Target: a thioredoxin family protein from Azovibrio restrictus (possibly one domain of it), sequence: MDACSAPPRFRVFCLCAEWCATCREFQPLFERVAARHDQVDFHWVDVETHGDWADALDIETFPTLAVFQDELVLHYGPTYPKELVYVRTLETLLALDAEAARAYVDQDPQRLAWQQAADVEALRGYGRQLAAG
Starting binder: a nanobody, numbered straight along the chain, sequence: QVQLVESGGGLVQAGGSLRLSCAASGITISTANMGWYRQAPGKERELVAGINPDGSSTYYADSVKGRFTISRDNAKNTVYLQMNSLKPEDTAVYYCAALEEGLIAIRYWGQGTQVTVSS

Computed backbone of the complex, before any changes:
Amino acid sequence: MDACSAPPRFRVFCLCAEWCATCREFQPLFERVAARHDQVDFHWVDVETHGDWADALDIETFPTLAVFQDELVLHYGPTYPKELVYVRTLETLLALDAEAARAYVDQDPQRLAWQQAADVEALRGYGRQLAAG
Amino acid sequence: QVQLVESGGGLVQAGGSLRLSCAASGITISTANMGWYRQAPGKERELVAGINPDGSSTYYADSVKGRFTISRDNAKNTVYLQMNSLKPEDTAVYYCAALEEGLIAIRYWGQGTQVTVSS
Repeated sequence: MDACSAPPRFRVFCLCAEWCATCREFQPLFERVAARHDQVDFHWVDVETHGDWADALDIETFPTLAVFQDELVLHYGPTYPKELVYVRTLETLLALDAEAARAYVDQDPQRLAWQQAADVEALRGYGRQLAAG
Repeated sequence: QVQLVESGGGLVQAGGSLRLSCAASGITISTANMGWYRQAPGKERELVAGINPDGSSTYYADSVKGRFTISRDNAKNTVYLQMNSLKPEDTAVYYCAALEEGLIAIRYWGQGTQVTVSS
């Protein structure tokens, strides 16, 4: 039994470009789902207007979803703008406790690789900045 | 394989004009959003101008409105950026980009062309 602490905190980023029609169609769904999970931090990120840290992002598919539990990235990749797919993917991840989330990452070489990726670290830094402010 | 090839960059005096071209292959631009971005040294890349597939909607950054014009020639699979009244602060590498819409959207980049505006 590990003694730690506060329950895990989730942060969700949707990475998009302002002039992307697929993104604009997805945004209302992202916002409706965010309203149903008021304990989770959801952030819509326009990669065209977000400072020096966004230059580290090496993404060219939109929308791209990033889901964190504390510092652990659980998902980083494109998301289809379909309600059933998005909601089921997201809520499966949000149900993971800290032990389950760690096992989930450890089971997949891609998820392990994400933990060391420069663009994921840029998103972690942005998330920490939002929490401080 | 998608390629976007920019041309028309170079050195120009302030107040001058340049016309950039972006020739696309591997995609048909008539169904893509097309854009021009620029990146000056030490600055983030910024969207300068955009144009939707049929040309009915355009976007311009505030810093270039009234001076820059984006256009497309779908028959030649080419997009253009006319840059007038150039200023030293327009100095940057200019990149063409295509955003191919579908179930997800995919963005492709050109290699860039240098524009240098001397005072």
Every structure and every binding outcome below comes from computation; nothing has been measured.

## Variant 1: Asn33Met/Ala105Tyr

Q: In the parent, here the starting binder, Asn33 in CDR1 packs against the target's Trp19, while Ala105 in CDR3 pairs backbone to backbone with the target's Phe62. Would ordering Asn33Met/Ala105Tyr give me a better binder than I have now?

A: No, a far worse binder is predicted, so the parent stays. The model no longer settles on a trustworthy docking, and no new contacts can be read. Tyrosine is much bulkier than alanine and may disturb the strand-like pairing at 105, but the two changes came together and neither can be blamed alone.

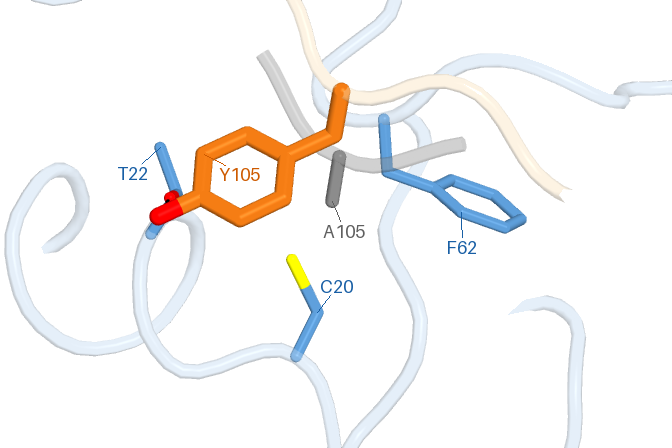
Close-up of Ala105Tyr, with the old side chain gray, the new one orange and target residues Cys20, Thr22 and Phe62 blue. Only one of the repeated predictions is pictured each time, with dashes for its possible hydrogen bonds; the discussion ignores those that don't recur across predictions.

## Variant 2: Met34Val/Gly102Glu

Q: Met34 in CDR1 only grazes the target's Trp19. Gly102 in CDR3 gives a backbone hydrogen bond to the target's Thr22. Is this binder a worse binder after Met34Val/Gly102Glu than the parent is?

A: Yes, it is predicted to bind worse, and the parent is kept. Neither Val34 nor Glu102 holds a steady contact with the target. Nearby binder residues gain some packing: Glu101 on Cys20, Ala105 on Phe62 and Arg107 on Glu60. That doesn't make up the difference, and the contacts don't show which change costs more.

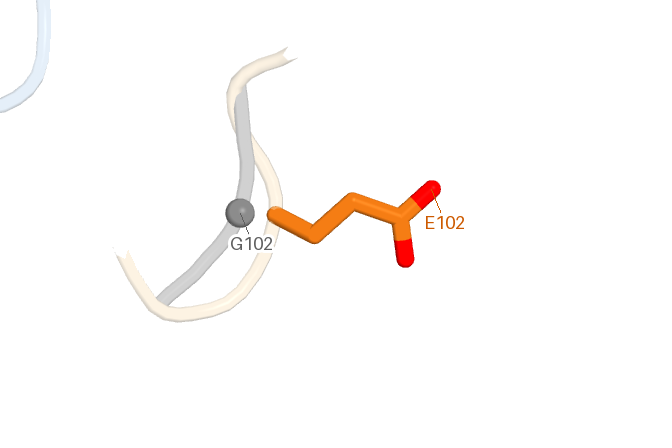
Close-up of Gly102Glu, where no target residue is close enough to be drawn.

## Variant 3: Leu103Asn/Ile104Trp/Arg107Tyr

Q: All three positions are in CDR3. Leu103 packs on the target's Tyr80, and Ile104 on Thr61 and Tyr80. Arg107 forms salt bridges with the target's Glu48 and Glu60, pairs with Glu60 through the backbone and packs on Phe62. Is binding to the target diminished in the Leu103Asn/Ile104Trp/Arg107Tyr variant?

A: Yes, strongly diminished, by prediction, and the parent stays. The docking itself becomes unreliable, so the new side chains have no contacts worth describing. One likely factor is charge: tyrosine cannot form the salt bridges that arginine makes with two glutamates. The other two changes may contribute as well.

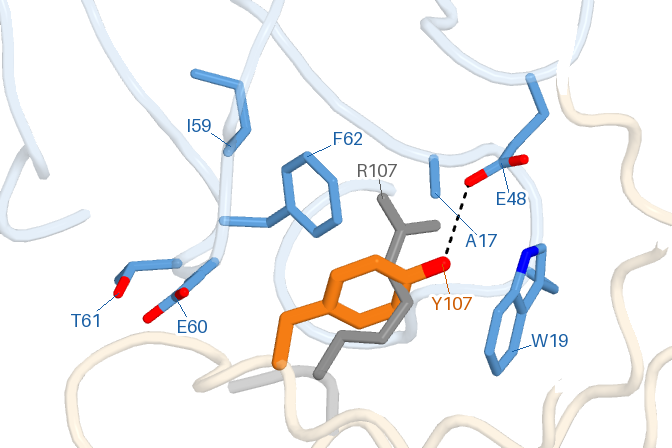
Close-up of Arg107Tyr, with target residues Ala17, Trp19, Glu48, Ile59, Glu60, Thr61 and Phe62.

## Variant 4: Ile104Pro/Ala105Asn

Q: Ile104 packs on the target's Thr61 and Tyr80, next to Ala105 and its backbone pairing with Phe62. Would Ile104Pro/Ala105Asn tighten or loosen the grip on the target?

A: Loosen it, and by a wide margin, the model predicts. The parent is unchanged. Again no dependable binding pose emerges. Proline is a rigid residue, which may suit this stretch of CDR3 poorly, though Ala105Asn could be equally responsible.

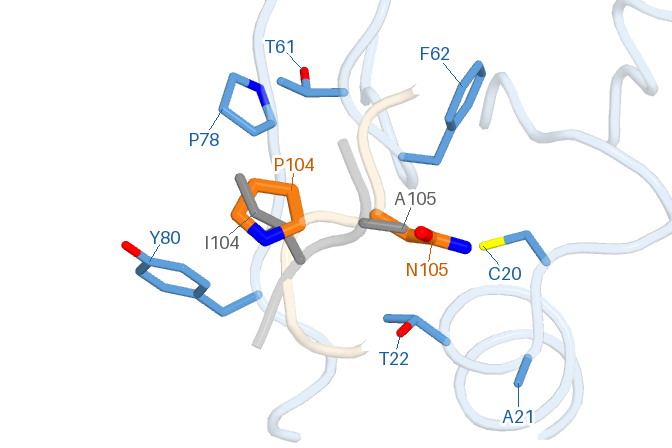
Close-up of Ile104Pro/Ala105Asn laid onto the parent's pose, with target residues Cys20, Ala21, Thr22, Thr61, Phe62, Pro78 and Tyr80.

## Variant 5: Asn33Trp/Arg107Tyr

Q: Asn33 packs on the target's Trp19, and Arg107 bridges the target's Glu48 and Glu60. Classify the Asn33Trp/Arg107Tyr variant as affinity-enhancing, affinity-reducing, or neutral toward the target.

A: Affinity-reducing, and severely so, by prediction; the parent carries on. The model loses its confidence in where the binder sits. Losing arginine's positive charge opposite two glutamates is a plausible cause here too, but the large tryptophan at 33 arrives at the same time and could matter as much.

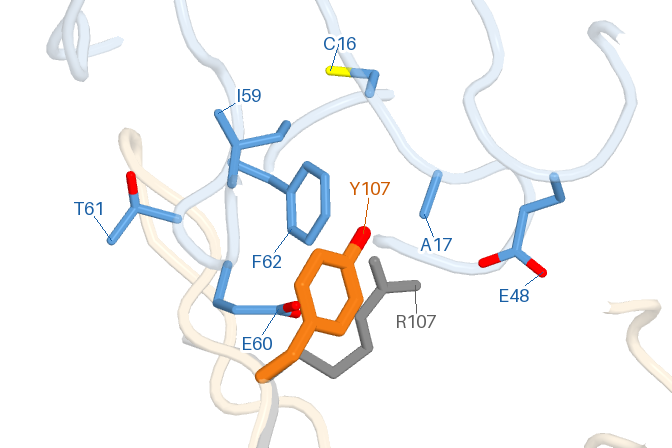
Close-up of Arg107Tyr laid onto the parent's pose, with target residues Cys16, Ala17, Glu48, Ile59, Glu60, Thr61 and Phe62.

## Variant 6: Ile104Arg/Ile106His

Q: Ile104 packs on the target's Thr61 and Tyr80, while Ile106, also in CDR3, lightly brushes Glu60 and Thr61. Where does the Ile104Arg/Ile106His variant land relative to the parent?

A: Far below it, in the prediction, so the parent remains. No pose can be trusted. Arginine puts a charge where a greasy side chain had been packing, which probably hurts, but the pair doesn't separate its effect from that of histidine.

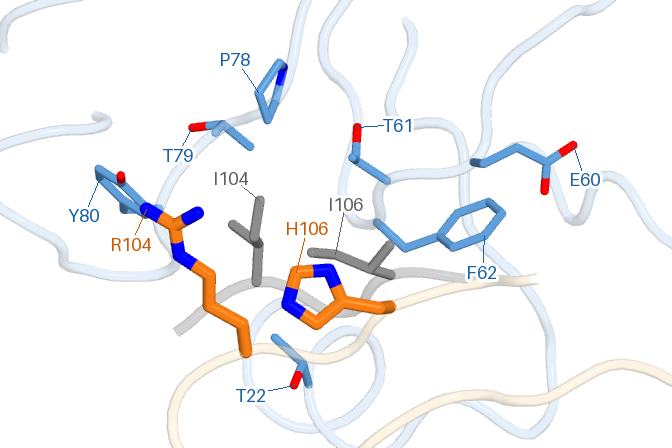
Close-up of Ile104Arg/Ile106His laid onto the parent's pose, with target residues Thr22, Glu60, Thr61, Phe62, Pro78, Thr79 and Tyr80.

## Variant 7: Asn33Ser/Asn52Asp/Ser57Arg

Q: Asn33 packs on the target's Trp19. Asn52 and Ser57, both in CDR2, have no steady contact with the target. Would ordering Asn33Ser/Asn52Asp/Ser57Arg give me a better binder than I have now?

A: Yes, a far better binder is predicted, and this variant becomes the parent. Ser33 still packs on Trp19. Asp52 forms a salt bridge with the target's Arg24, and Arg57 packs on that same arginine despite the like charge. Ala97 also gains packing on Trp19, and Arg107 on Glu60. The new opposite-charge pair is a likely contributor, though the three changes are not separated.

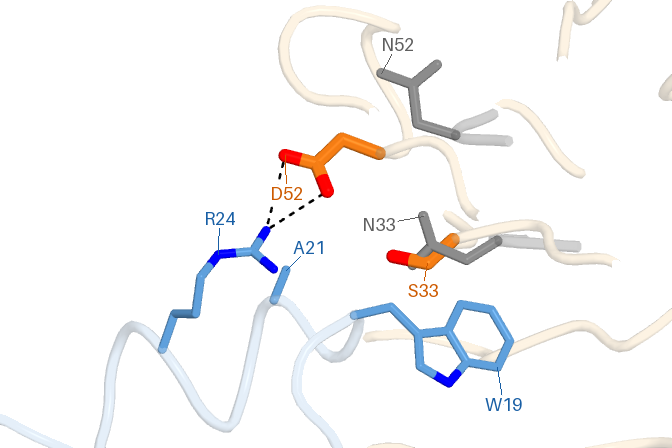
Close-up of Asn33Ser/Asn52Asp, with target residues Trp19, Ala21 and Arg24.

## Variant 8: Ser33Lys/Ile106Thr

Q: Ser33 packs on the target's Trp19, and Ile106 lightly touches Glu60 and Thr61. Is this binder a worse binder after Ser33Lys/Ile106Thr than the parent is?

A: Yes, it is predicted to bind worse, and the parent stays. Lys33 keeps the packing on Trp19 and adds a hydrogen bond to its backbone, but it brings a positive charge close to the target's Arg24. The Asp52 salt bridge to Arg24 disappears, as does Tyr37's hydrogen bond to Trp19. Thr106 touches the target as lightly as Ile106 did. Repulsion between the two positive charges may explain part of the loss.

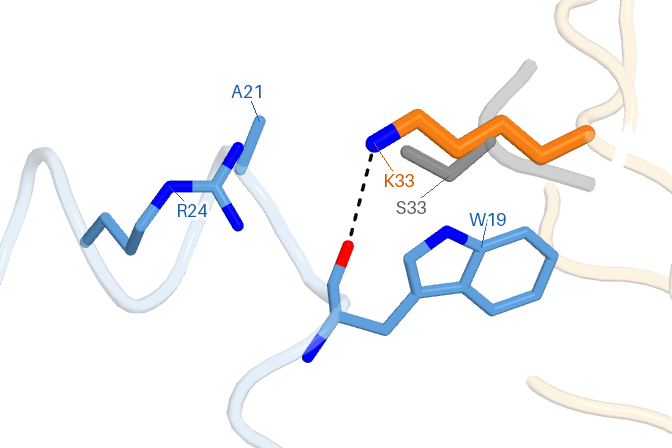
Close-up of Ser33Lys, with target residues Trp19, Ala21 and Arg24.

## Variant 9: Glu101Tyr/Ile104Val

Q: Glu101 in CDR3 hydrogen-bonds to the backbone of the target's Ala21 and Thr22 and to Thr22's side chain, and it packs on Ala21. Ile104 now packs on Pro78. Is binding to the target diminished in the Glu101Tyr/Ile104Val variant?

A: No; it is predicted to be enhanced, and this variant is the new parent. Tyr101 keeps the hydrogen bond to Ala21's backbone and the packing on Ala21, while Val104 packs on Thr61. The bonds to Thr22, including the one from Gly102's backbone, are gone. With fewer hydrogen bonds and a better outcome, the contacts don't fully explain the gain.

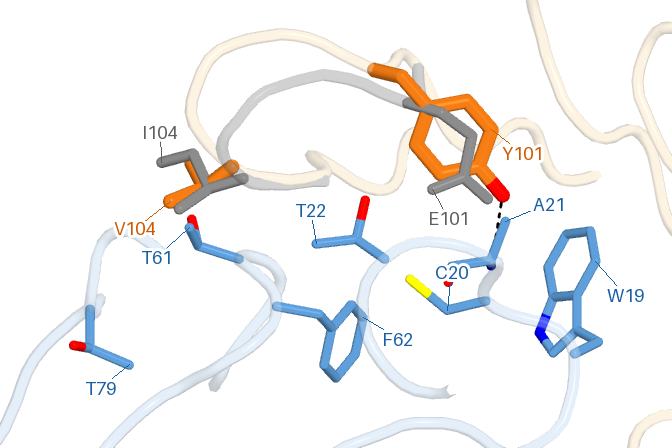
Close-up of Glu101Tyr/Ile104Val, with target residues Trp19, Cys20, Ala21, Thr22, Thr61, Phe62 and Thr79.

## Variant 10: Tyr59Leu/Tyr101Phe

Q: Tyr59 in CDR2 packs on the target's Glu18. Tyr101 packs on Ala21 and hydrogen-bonds to its backbone. Would Tyr59Leu/Tyr101Phe tighten or loosen the grip on the target?

A: Loosen it, by a large step, according to the prediction; the parent holds. Leu59 packs on Glu18 and Trp19, and Phe101 on Ala21, Thr22 and Glu25, so there is no shortage of packing. What goes missing is the hydrogen bond to Ala21, since phenylalanine lacks tyrosine's hydroxyl. That is a reasonable suspect, although Tyr59Leu is not ruled out.

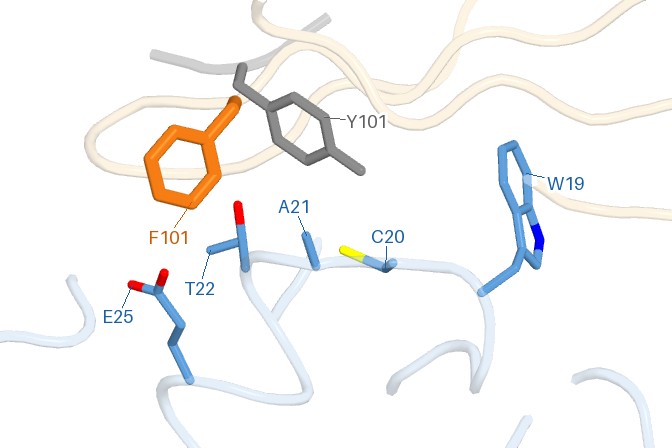
Close-up of Tyr101Phe, with target residues Trp19, Cys20, Ala21, Thr22 and Glu25.

## Variant 11: Leu99Arg/Ala105Ser

Q: Leu99 in CDR3 packs on the target's Trp19, Cys20 and Phe62, and Ala105 keeps its backbone pairing with Phe62. Classify the Leu99Arg/Ala105Ser variant as affinity-enhancing, affinity-reducing, or neutral toward the target.

A: Affinity-reducing, with a large predicted drop, so the parent stays. The model offers no reliable docking. A charged arginine is probably a poor replacement for leucine against two aromatic residues, but Ala105Ser was made alongside it.

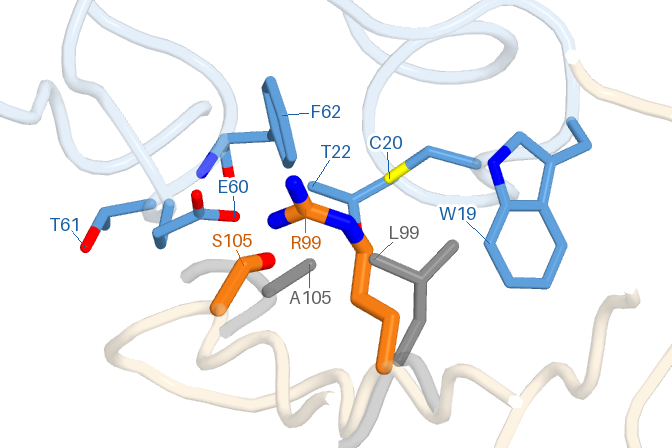
Close-up of Leu99Arg/Ala105Ser laid onto the parent's pose, with target residues Trp19, Cys20, Thr22, Glu60, Thr61 and Phe62.

## Variant 12: Ala97Thr/Ala98Pro

Q: Ala97, at the start of CDR3, packs on the target's Trp19; its neighbour Ala98 barely reaches it. Where does the Ala97Thr/Ala98Pro variant land relative to the parent?

A: Far below it, by prediction, and the parent is retained. The binding pose is lost. Both replacements are larger than alanine, and proline is also rigid, so this tight stretch may not tolerate them. Which one does the damage is unknown.

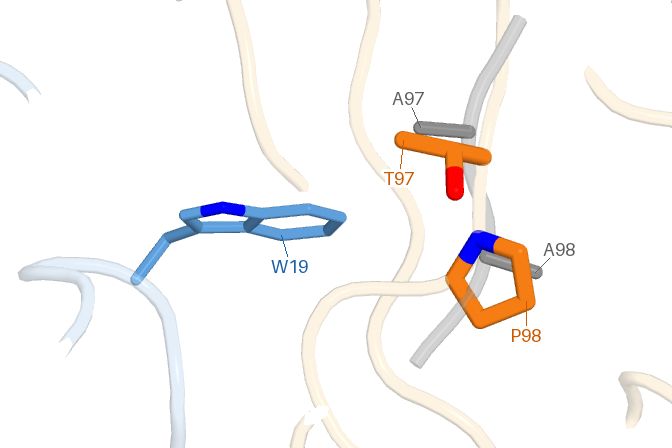
Close-up of Ala97Thr/Ala98Pro laid onto the parent's pose, with target residue Trp19.

## Variant 13: Ser33Asn/Arg107Lys

Q: Ser33 packs on the target's Trp19. Arg107 bridges Glu48 and Glu60, hydrogen-bonds to the backbone of Ile59, pairs with Glu60 through the backbone and packs on Glu60 and Phe62. Would ordering Ser33Asn/Arg107Lys give me a better binder than I have now?

A: No, a far worse binder is expected, and the parent stays. The whole pose shifts. Asn33 gains hydrogen bonds to the backbone of Trp19 and Ala21, yet Lys107 keeps only the Glu48 salt bridge, losing the one to Glu60 and the bond to Ile59. Tyr37's bond to Trp19 and Ala97's packing there also go. Lysine keeps the charge but seems unable to replace all of arginine's contacts.

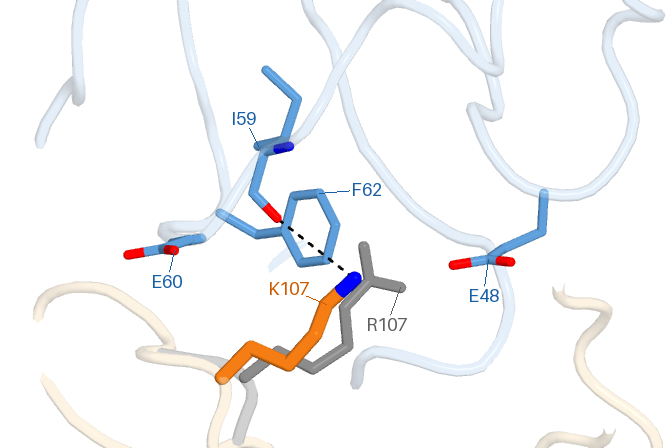
Close-up of Arg107Lys, with target residues Glu48, Ile59, Glu60 and Phe62.

## Variant 14: Asp52Ile/Leu99Ile/Tyr101Phe

Q: Asp52 forms the salt bridge with the target's Arg24, Leu99 packs on Trp19, Cys20 and Phe62, and Tyr101 bonds to Ala21's backbone. Is this binder a worse binder after Asp52Ile/Leu99Ile/Tyr101Phe than the parent is?

A: Yes, it is predicted to bind much worse, and the parent is kept. No firm pose is found. Isoleucine cannot pair with Arg24's charge and phenylalanine cannot make tyrosine's hydrogen bond, so two polar links are probably lost at once. The share due to Leu99Ile is unclear.

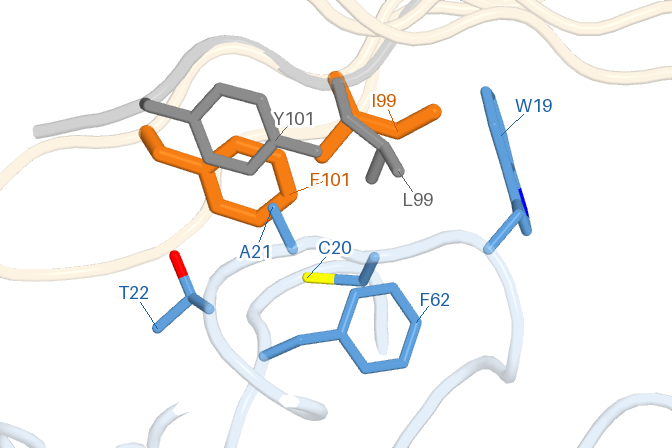
Close-up of Leu99Ile/Tyr101Phe laid onto the parent's pose, with target residues Trp19, Cys20, Ala21, Thr22 and Phe62.

## Variant 15: Leu99Ser/Val104Pro

Q: Leu99 packs on the target's Trp19, Cys20 and Phe62, and Val104 packs on Thr61. Is binding to the target diminished in the Leu99Ser/Val104Pro variant?

A: Yes, greatly diminished in the prediction; the parent stays. The docking is not dependable. Serine is small and polar and likely gives up much of leucine's greasy packing, with Val104Pro as a possible second cause.

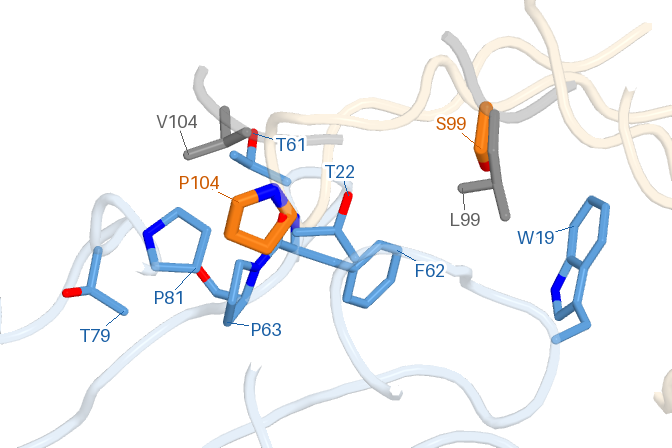
Close-up of Leu99Ser/Val104Pro laid onto the parent's pose, with target residues Trp19, Thr22, Thr61, Phe62, Pro63, Thr79 and Pro81.

## Variant 16: Leu103Gly/Ile106Thr

Q: Leu103 packs on the target's Tyr80, and Ile106 lightly touches Glu60 and Thr61. Would Leu103Gly/Ile106Thr tighten or loosen the grip on the target?

A: Tighten it, the model predicts, and this variant becomes the parent. Gly103 only skims Thr22, Tyr80 and Pro81, and Thr106 touches what Ile106 did. Arg45, in the framework, gains a backbone hydrogen bond to Asp55. Leucine's packing on Tyr80 seems dispensable, but the contacts don't clearly explain the improvement.

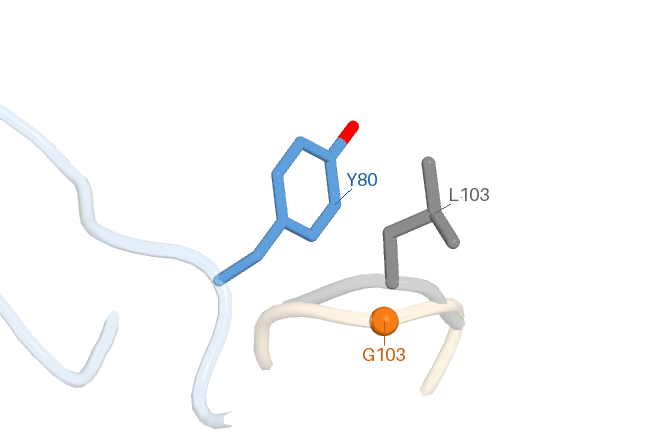
Close-up of Leu103Gly, with target residue Tyr80.

## The best design

Q: Which binder comes out on top overall?

A: Variant 16, predicted to be far better than the starting binder. It carries Ser33, Asp52, Arg57, Tyr101, Gly103, Val104 and Thr106.

Final binder sequence: QVQLVESGGGLVQAGGSLRLSCAASGITISTASMGWYRQAPGKERELVAGIDPDGSRTYYADSVKGRFTISRDNAKNTVYLQMNSLKPEDTAVYYCAALEYGGVATRYWGQGTQVTVSS

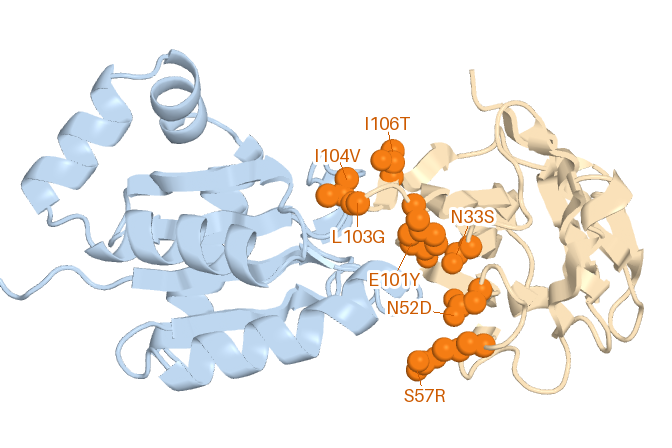
The whole final complex, target pale blue and binder pale orange, with the side chains that differ from the start as orange spheres.

## What this target wants

Q: What do the predictions favor in a binder for this target?

A: They favor a CDR3 that presses a greasy side chain onto Trp19, Cys20 and Phe62. Leu99 does this, and arginine, isoleucine and serine there all appear in failed variants, always with partners. Arg107 faces Glu48 and Glu60; tyrosine and lysine both accompany large losses, so keep the arginine. At 101, tyrosine looks best: it packs and hydrogen-bonds to Ala21, while phenylalanine fares badly in two combinations.

Near Arg24, a negative charge such as Asp52 is favored, and an added positive charge at 33 looks risky. Small Ser33 suits Trp19. Small residues also look safest at 97, 98 and 105, where every replacement tried coincides with a lost pose. At 104, valine is accepted, while tryptophan, arginine and proline all fall in failed sets. Positions 103 and 106 seem more forgiving, since glycine and threonine there accompany a gain. Because most changes were made together, these are leanings, not proven rules.